User: The target is bacterial integration host factor subunit beta.

Target sequence: MTKADIVRMIAQSTGLTKTDTSAVVDGFIEAVIEALQEGEHIEIRGFGTFKSVSRAPRTGRNPRTGSEVKISRRRAPVFKPSKDLRARVEDNGTPTGADKDAVWEEEKAA

Starting minibinder: SSEKEKLIKELEELAEELEKLAPGDPAIQFIVEAAKYYARMARRRSGDEEKIIKRLKRFIKILKKLLKREKALAAQ

The two are predicted to dock like this:
């Protein structure tokens, strides 16, 4: 499944053109990128959080010379799945997934 | 700028209105979230104002189109 497939699905569901839908998807991606560049996060409830993690500056060692080397702060993008997302993905893979799904559906209905 | 701030406020208001009209529609709610996060980013960004204003106007146009559609469906 590609970005273009996702754009097509959303366009079909909303009645938007593919061009307008692509602009929305691109705008969201841009917002995530810029938030992570600024050290902020994007939380999507029930799904997860896009965030950046950074390592504190530290001292390492050059393996060729043995000399001390200063390792600068670096940011890396990560995605932290929510508990709901993890549970929904995990339930499809358990030996009793069908039984768990039935119980889950009754709890939602209650 | 004043124009940027006005567009951000309008976009946020439209997104909130659309969120209420179609709370169970996953595609609409994605578009609502995308608009809200873009507005938040635009509020903080001090550069590329011309590009940001153009995209804000594009989002506003899209949300207005969806609002018209959802209001028409609700009237059925």

Expert: Every structure and binding effect described here is predicted, and none is measured.

User: What does Y37W do in the binder's helix 2?

Expert: Y37 rests on target I42 and hydrogen-bonds to the backbone of target E43. With tryptophan, predicted affinity is about the same, so the starting design remains the parent sequence. W37 keeps the I42 contact without the hydrogen bond, which suggests that this bond is dispensable.

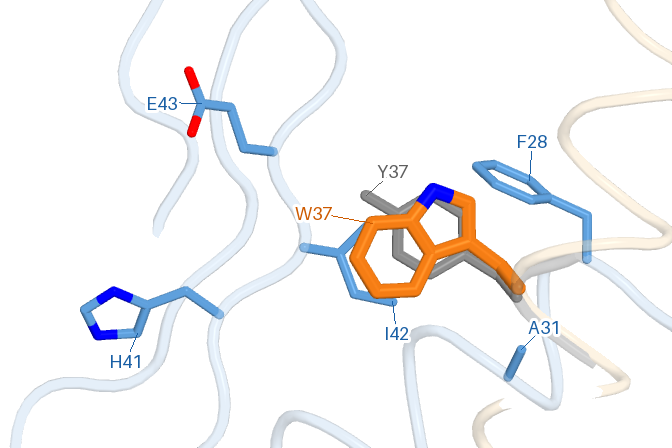
Y37W beside target I42 and E43, with the old side chain gray, the new one orange and target residues blue. Dashes in these pictures mark polar contacts in a single prediction; the text goes by what most predictions agree on, which may be fewer bonds.

User: What about I62L, in helix 3?

Expert: I62 sits against target L16, D20 and V24. This variant ranks far lower and is dropped. It cannot be placed reliably on the target, so its contacts are unknown. Since leucine matches isoleucine in size and greasiness, side-chain shape probably matters here.

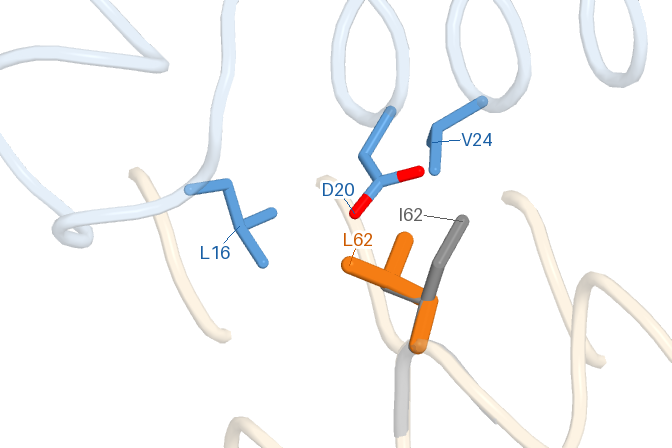
I62L laid onto the parent's pose, near target L16, D20 and V24.

User: And M41H, in helix 2?

Expert: M41 lies against target A31 and E34. The swap is expected to reduce affinity, so methionine stays. Histidine keeps both contacts and hydrogen-bonds to E34, while binder R45 gains a salt bridge to target E38. However, binder Y38 loses target G27, and binder R69 loses its bond to the target S13 backbone. The added polar contacts apparently fail to offset a poorer fit elsewhere.

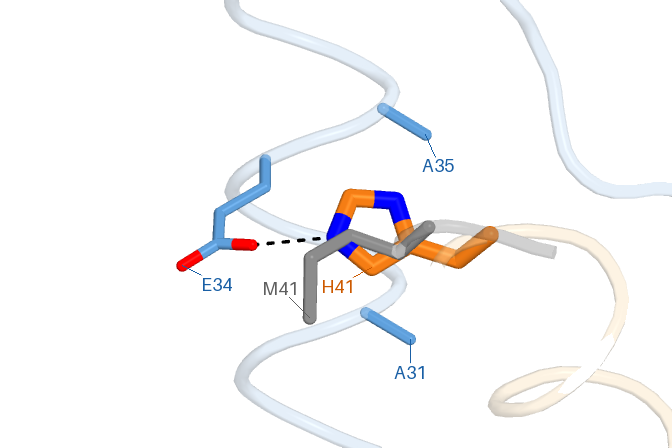
M41H with target A31, E34 and A35.

User: How does I31M fare in the same helix?

Expert: I31 touches target V24. Predicted affinity decreases, and the swap is not kept. Methionine reaches target L16 as well as V24, but its longer, more flexible chain may cost more to hold in place than that contact repays.

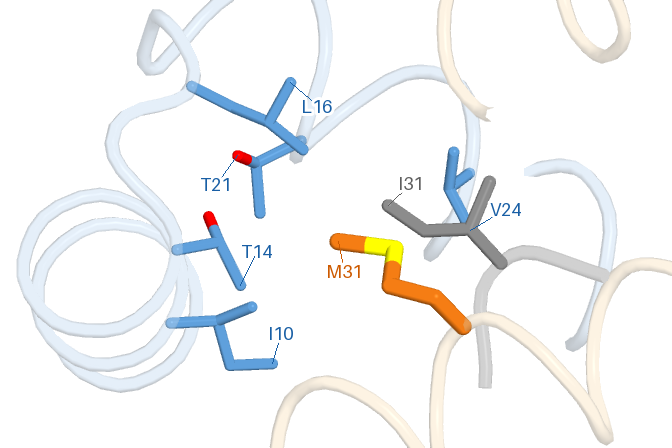
I31M among target I10, L16 and V24.

User: What happens with M41F/E70K?

Expert: M41 contacts target A31 and E34, while E70, in helix 3, has no lasting target partner. The pair is predicted to be harmful and is discarded. F41 touches only E34, K70 finds no steady partner, and binder R69 loses its bond to target S13 and its packing against T14. A ring may fit position 41 less well than methionine, as with histidine, though the swaps cannot be judged separately.

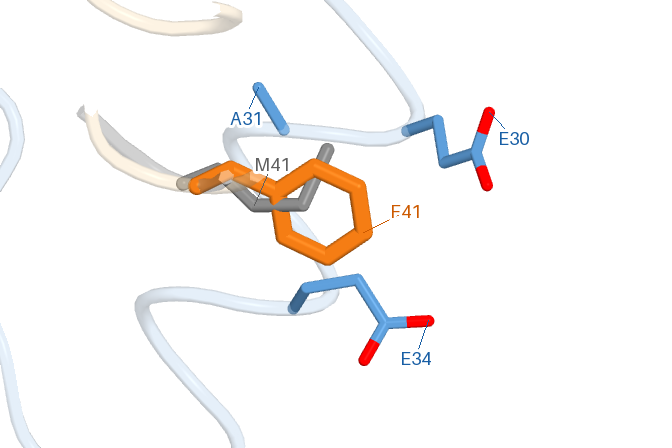
M41F beside target E30, A31 and E34.

User: What does I62K do?

Expert: It replaces the isoleucine lying on target L16, D20 and V24. Predicted affinity is much lower, so I62 stays. No dependable binding arrangement emerges. Lysine could in principle pair with D20, but putting a charge against L16 and V24 is probably too costly.

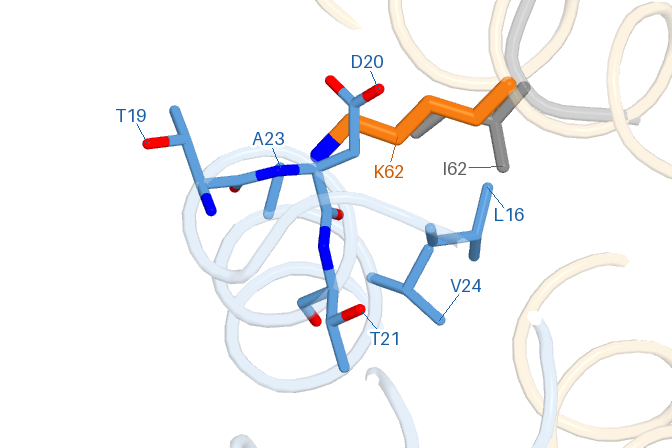
I62K superimposed on the parent's pose, with target L16, D20 and V24.

User: And I31V/K51R?

Expert: I31 contacts target V24, and K51, in helix 3, only grazes target E30. This variant ranks higher and becomes the parent sequence. V31 retains V24, binder F30 now touches V24 too, and R51 forms salt bridges with target E30 and E34. Valine may leave room for F30, and arginine may suit the acidic patch, but neither swap can be credited alone.

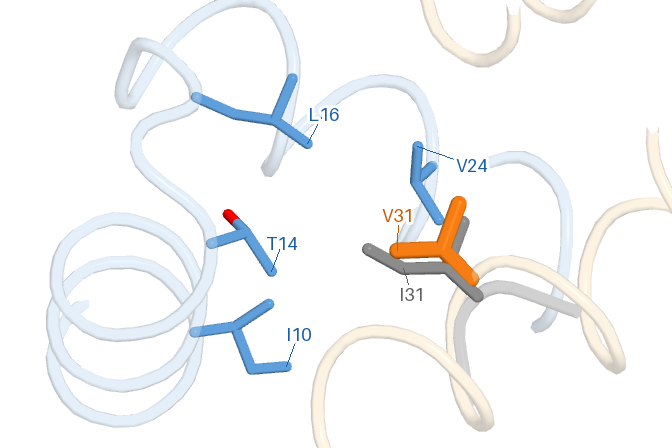
I31V with target I10, T14, L16 and V24.

User: How about K61R, in helix 3?

Expert: K61 makes no sustained contact with the target. Predicted affinity is essentially unchanged, and the swap is left out. R61 only brushes target D20, probably too lightly to matter.

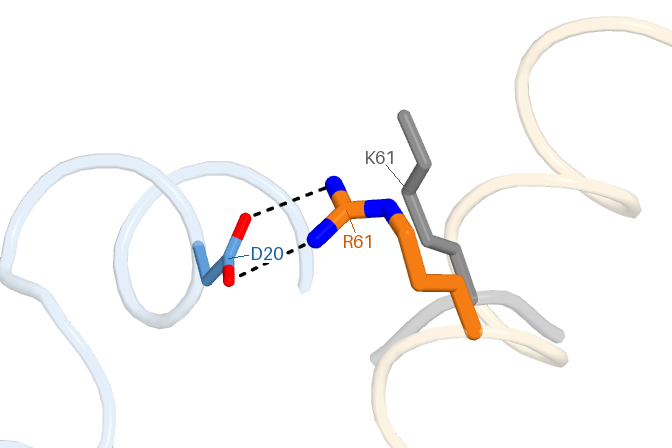
K61R near target D20.

User: What comes of R44H, in helix 2?

Expert: In the current parent sequence, R44 forms a salt bridge with target E38 and leans on target E40. The swap is predicted to be harmless, but brings no gain and is not adopted. H44 loses steady contact with the target, and binder M41 loses target E30. Binder R45 picks up the bridge to E38, which may compensate.

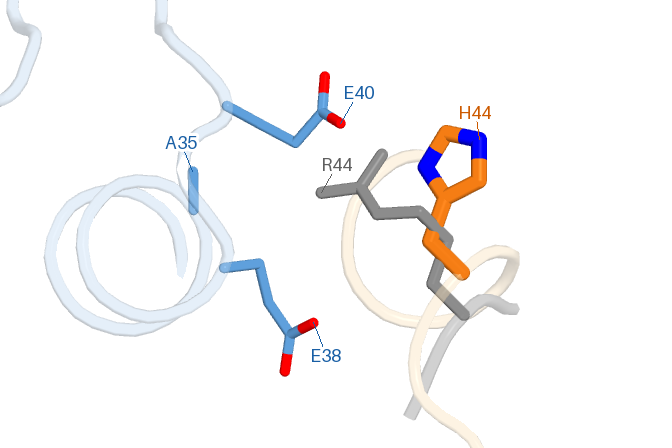
R44H with target A35, E38 and E40.

User: And R69Y, in helix 3?

Expert: R69 hydrogen-bonds to the backbone of target T14. The variant ranks level with the parent sequence, which stands. Y69 has no persistent target contact, so that hydrogen bond seems to contribute little.

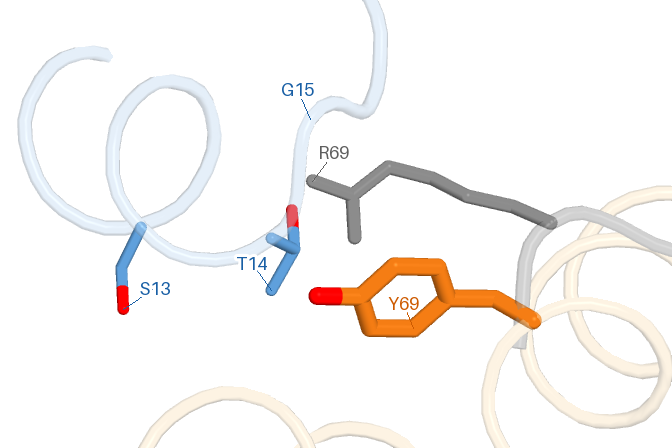
R69Y beside target S13, T14 and G15.

User: What about D25L/I28V?

Expert: Binder D25, in a loop, skims target S13, and binder I28, in helix 2, skims target T14. Predicted affinity holds steady, and neither swap is retained. L25 and V28 make the same glancing contacts, probably too marginal for their chemistry to count.

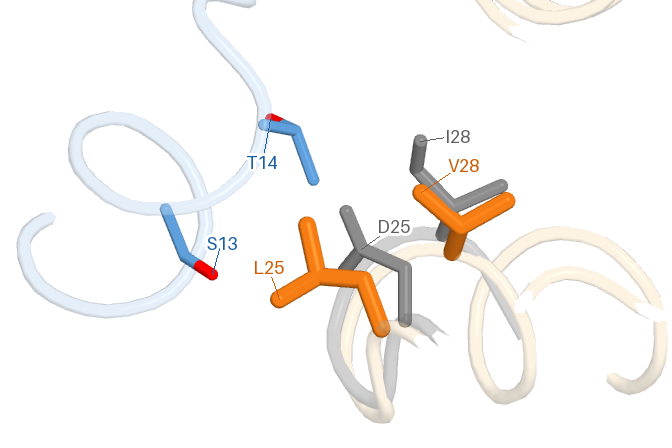
D25L/I28V near target S13 and T14.

User: What does F30N do, in helix 2?

Expert: F30 nestles among target I10, V24, V25 and F28. The swap is expected to reduce affinity sharply and is rejected. The variant has no reliable modelled position on the target. A small polar amide presumably cannot replace an aromatic ring in this hydrophobic cluster.

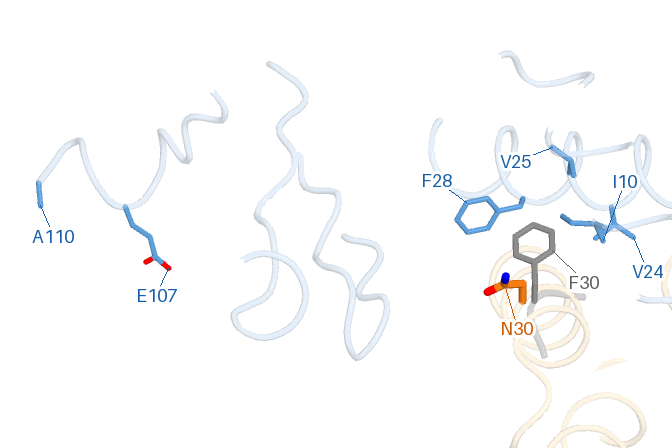
F30N overlaid on the parent's pose, among target I10, V24, V25 and F28.

User: How does Y37L fare?

Expert: Y37 still touches target I42 and bonds to the target E43 backbone. Predicted affinity increases, and Y37L joins the parent sequence. Leucine gives up the hydrogen bond but touches target F28 as well as I42. Tryptophan does not make the F28 contact, so reaching that ring may be the advantage.

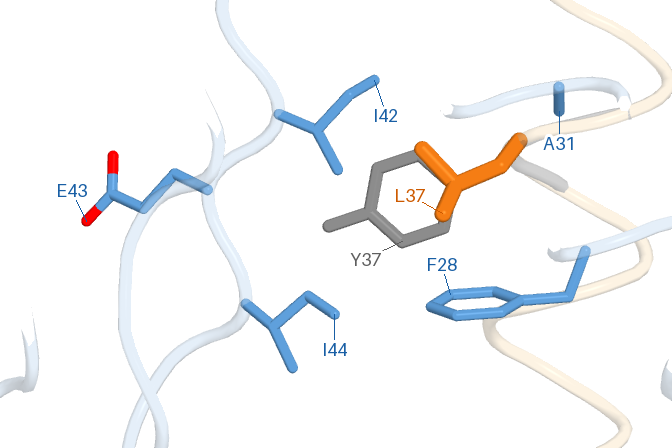
Y37L with target F28, I42 and E43.

User: And E33L, a turn away in helix 2?

Expert: E33 has no stable contact with the target. The swap is predicted to be helpful and is carried forward. L33 settles against target F28 and I44, while binder R51 loses its bridge to target E34. Replacing a charge with leucine probably extends the hydrophobic interface enough to outweigh that loss.

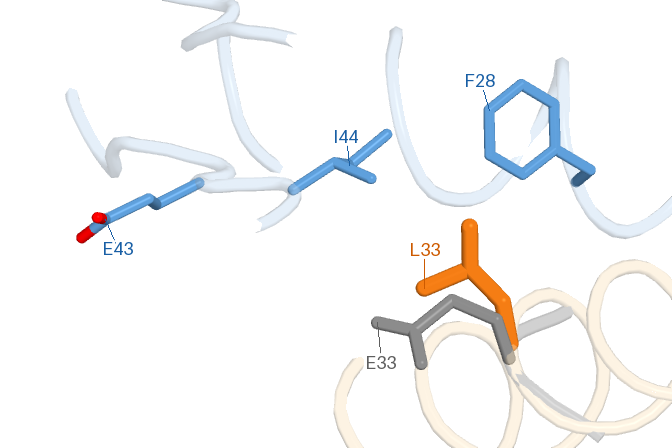
E33L beside target F28, E43 and I44.

User: What happens with L37I?

Expert: L37 rests on target F28 and I42. The variant ranks about the same, so leucine stays. I37 keeps both contacts. Binder Y38 gains target A31, binder R51 regains target E34, and binder R55 bonds to the target A23 backbone, but binder L33 loses F28. These shifts may cancel out.

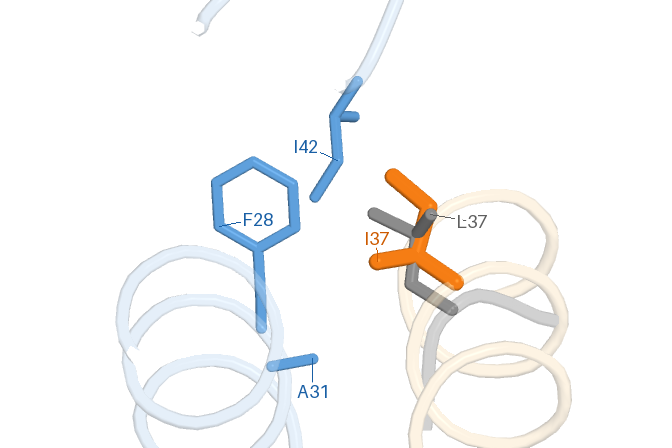
L37I with target F28, A31 and I42.

User: What about I62E?

Expert: I62 still lies on target L16, D20 and V24. Predicted affinity is lower, and the parent sequence stands. E62 loses L16 and V24 and sits against the like charge of D20, which likely explains the decline. Binder R51 regains target E34 and binder R55 gains contacts with target A23 and G27, apparently without making up the difference. The contacts do not explain why glutamate costs less than leucine or lysine.

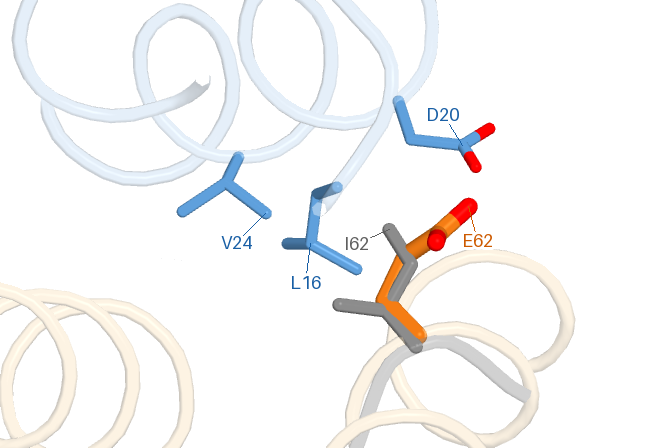
I62E beside target L16, D20 and V24.

User: Which design ranks highest overall?

Expert: The one carrying I31V/E33L/Y37L/K51R. Its predicted affinity is far higher than the starting design's, and its interface is modelled with confidence.

Final sequence: SSEKEKLIKELEELAEELEKLAPGDPAIQFVVLAAKLYARMARRRSGDEERIIKRLKRFIKILKKLLKREKALAAQ

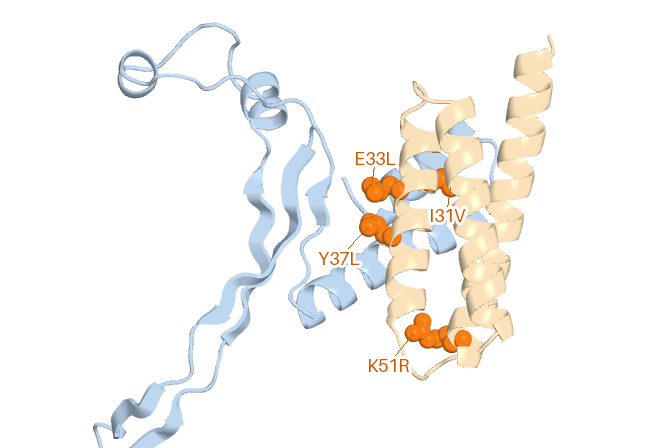
The whole final complex, with the target pale blue, the binder pale orange and the I31V/E33L/Y37L/K51R side chains as orange spheres.

User: What does this target want from a binder?

Expert: The predictions favor a hydrophobic center built from binder helices 2 and 3. They favor aromatic F30 against target I10, V24, V25 and F28, and isoleucine specifically at binder position 62, against target L16 and V24. Leucine at 33 and leucine or isoleucine at 37 extend that surface over target F28, I42 and I44. A compact, branched side chain suits binder position 31, and methionine is the preferred residue of those tried at 41.

Around this center, the modelled binder meets acidic residues with basic ones: R51 and R55 pair with target E30, R45 with target E34, R58 and K65 with target D20, and R40 and R44 with target E40. Not every edge contact appears necessary, since the swaps tried at binder positions 25, 28, 44, 61 and 69 leave predicted affinity about the same.

The predictions argue against a small polar residue at binder position 30, a charge or even leucine at 62, methionine at 31, and probably rings at 41.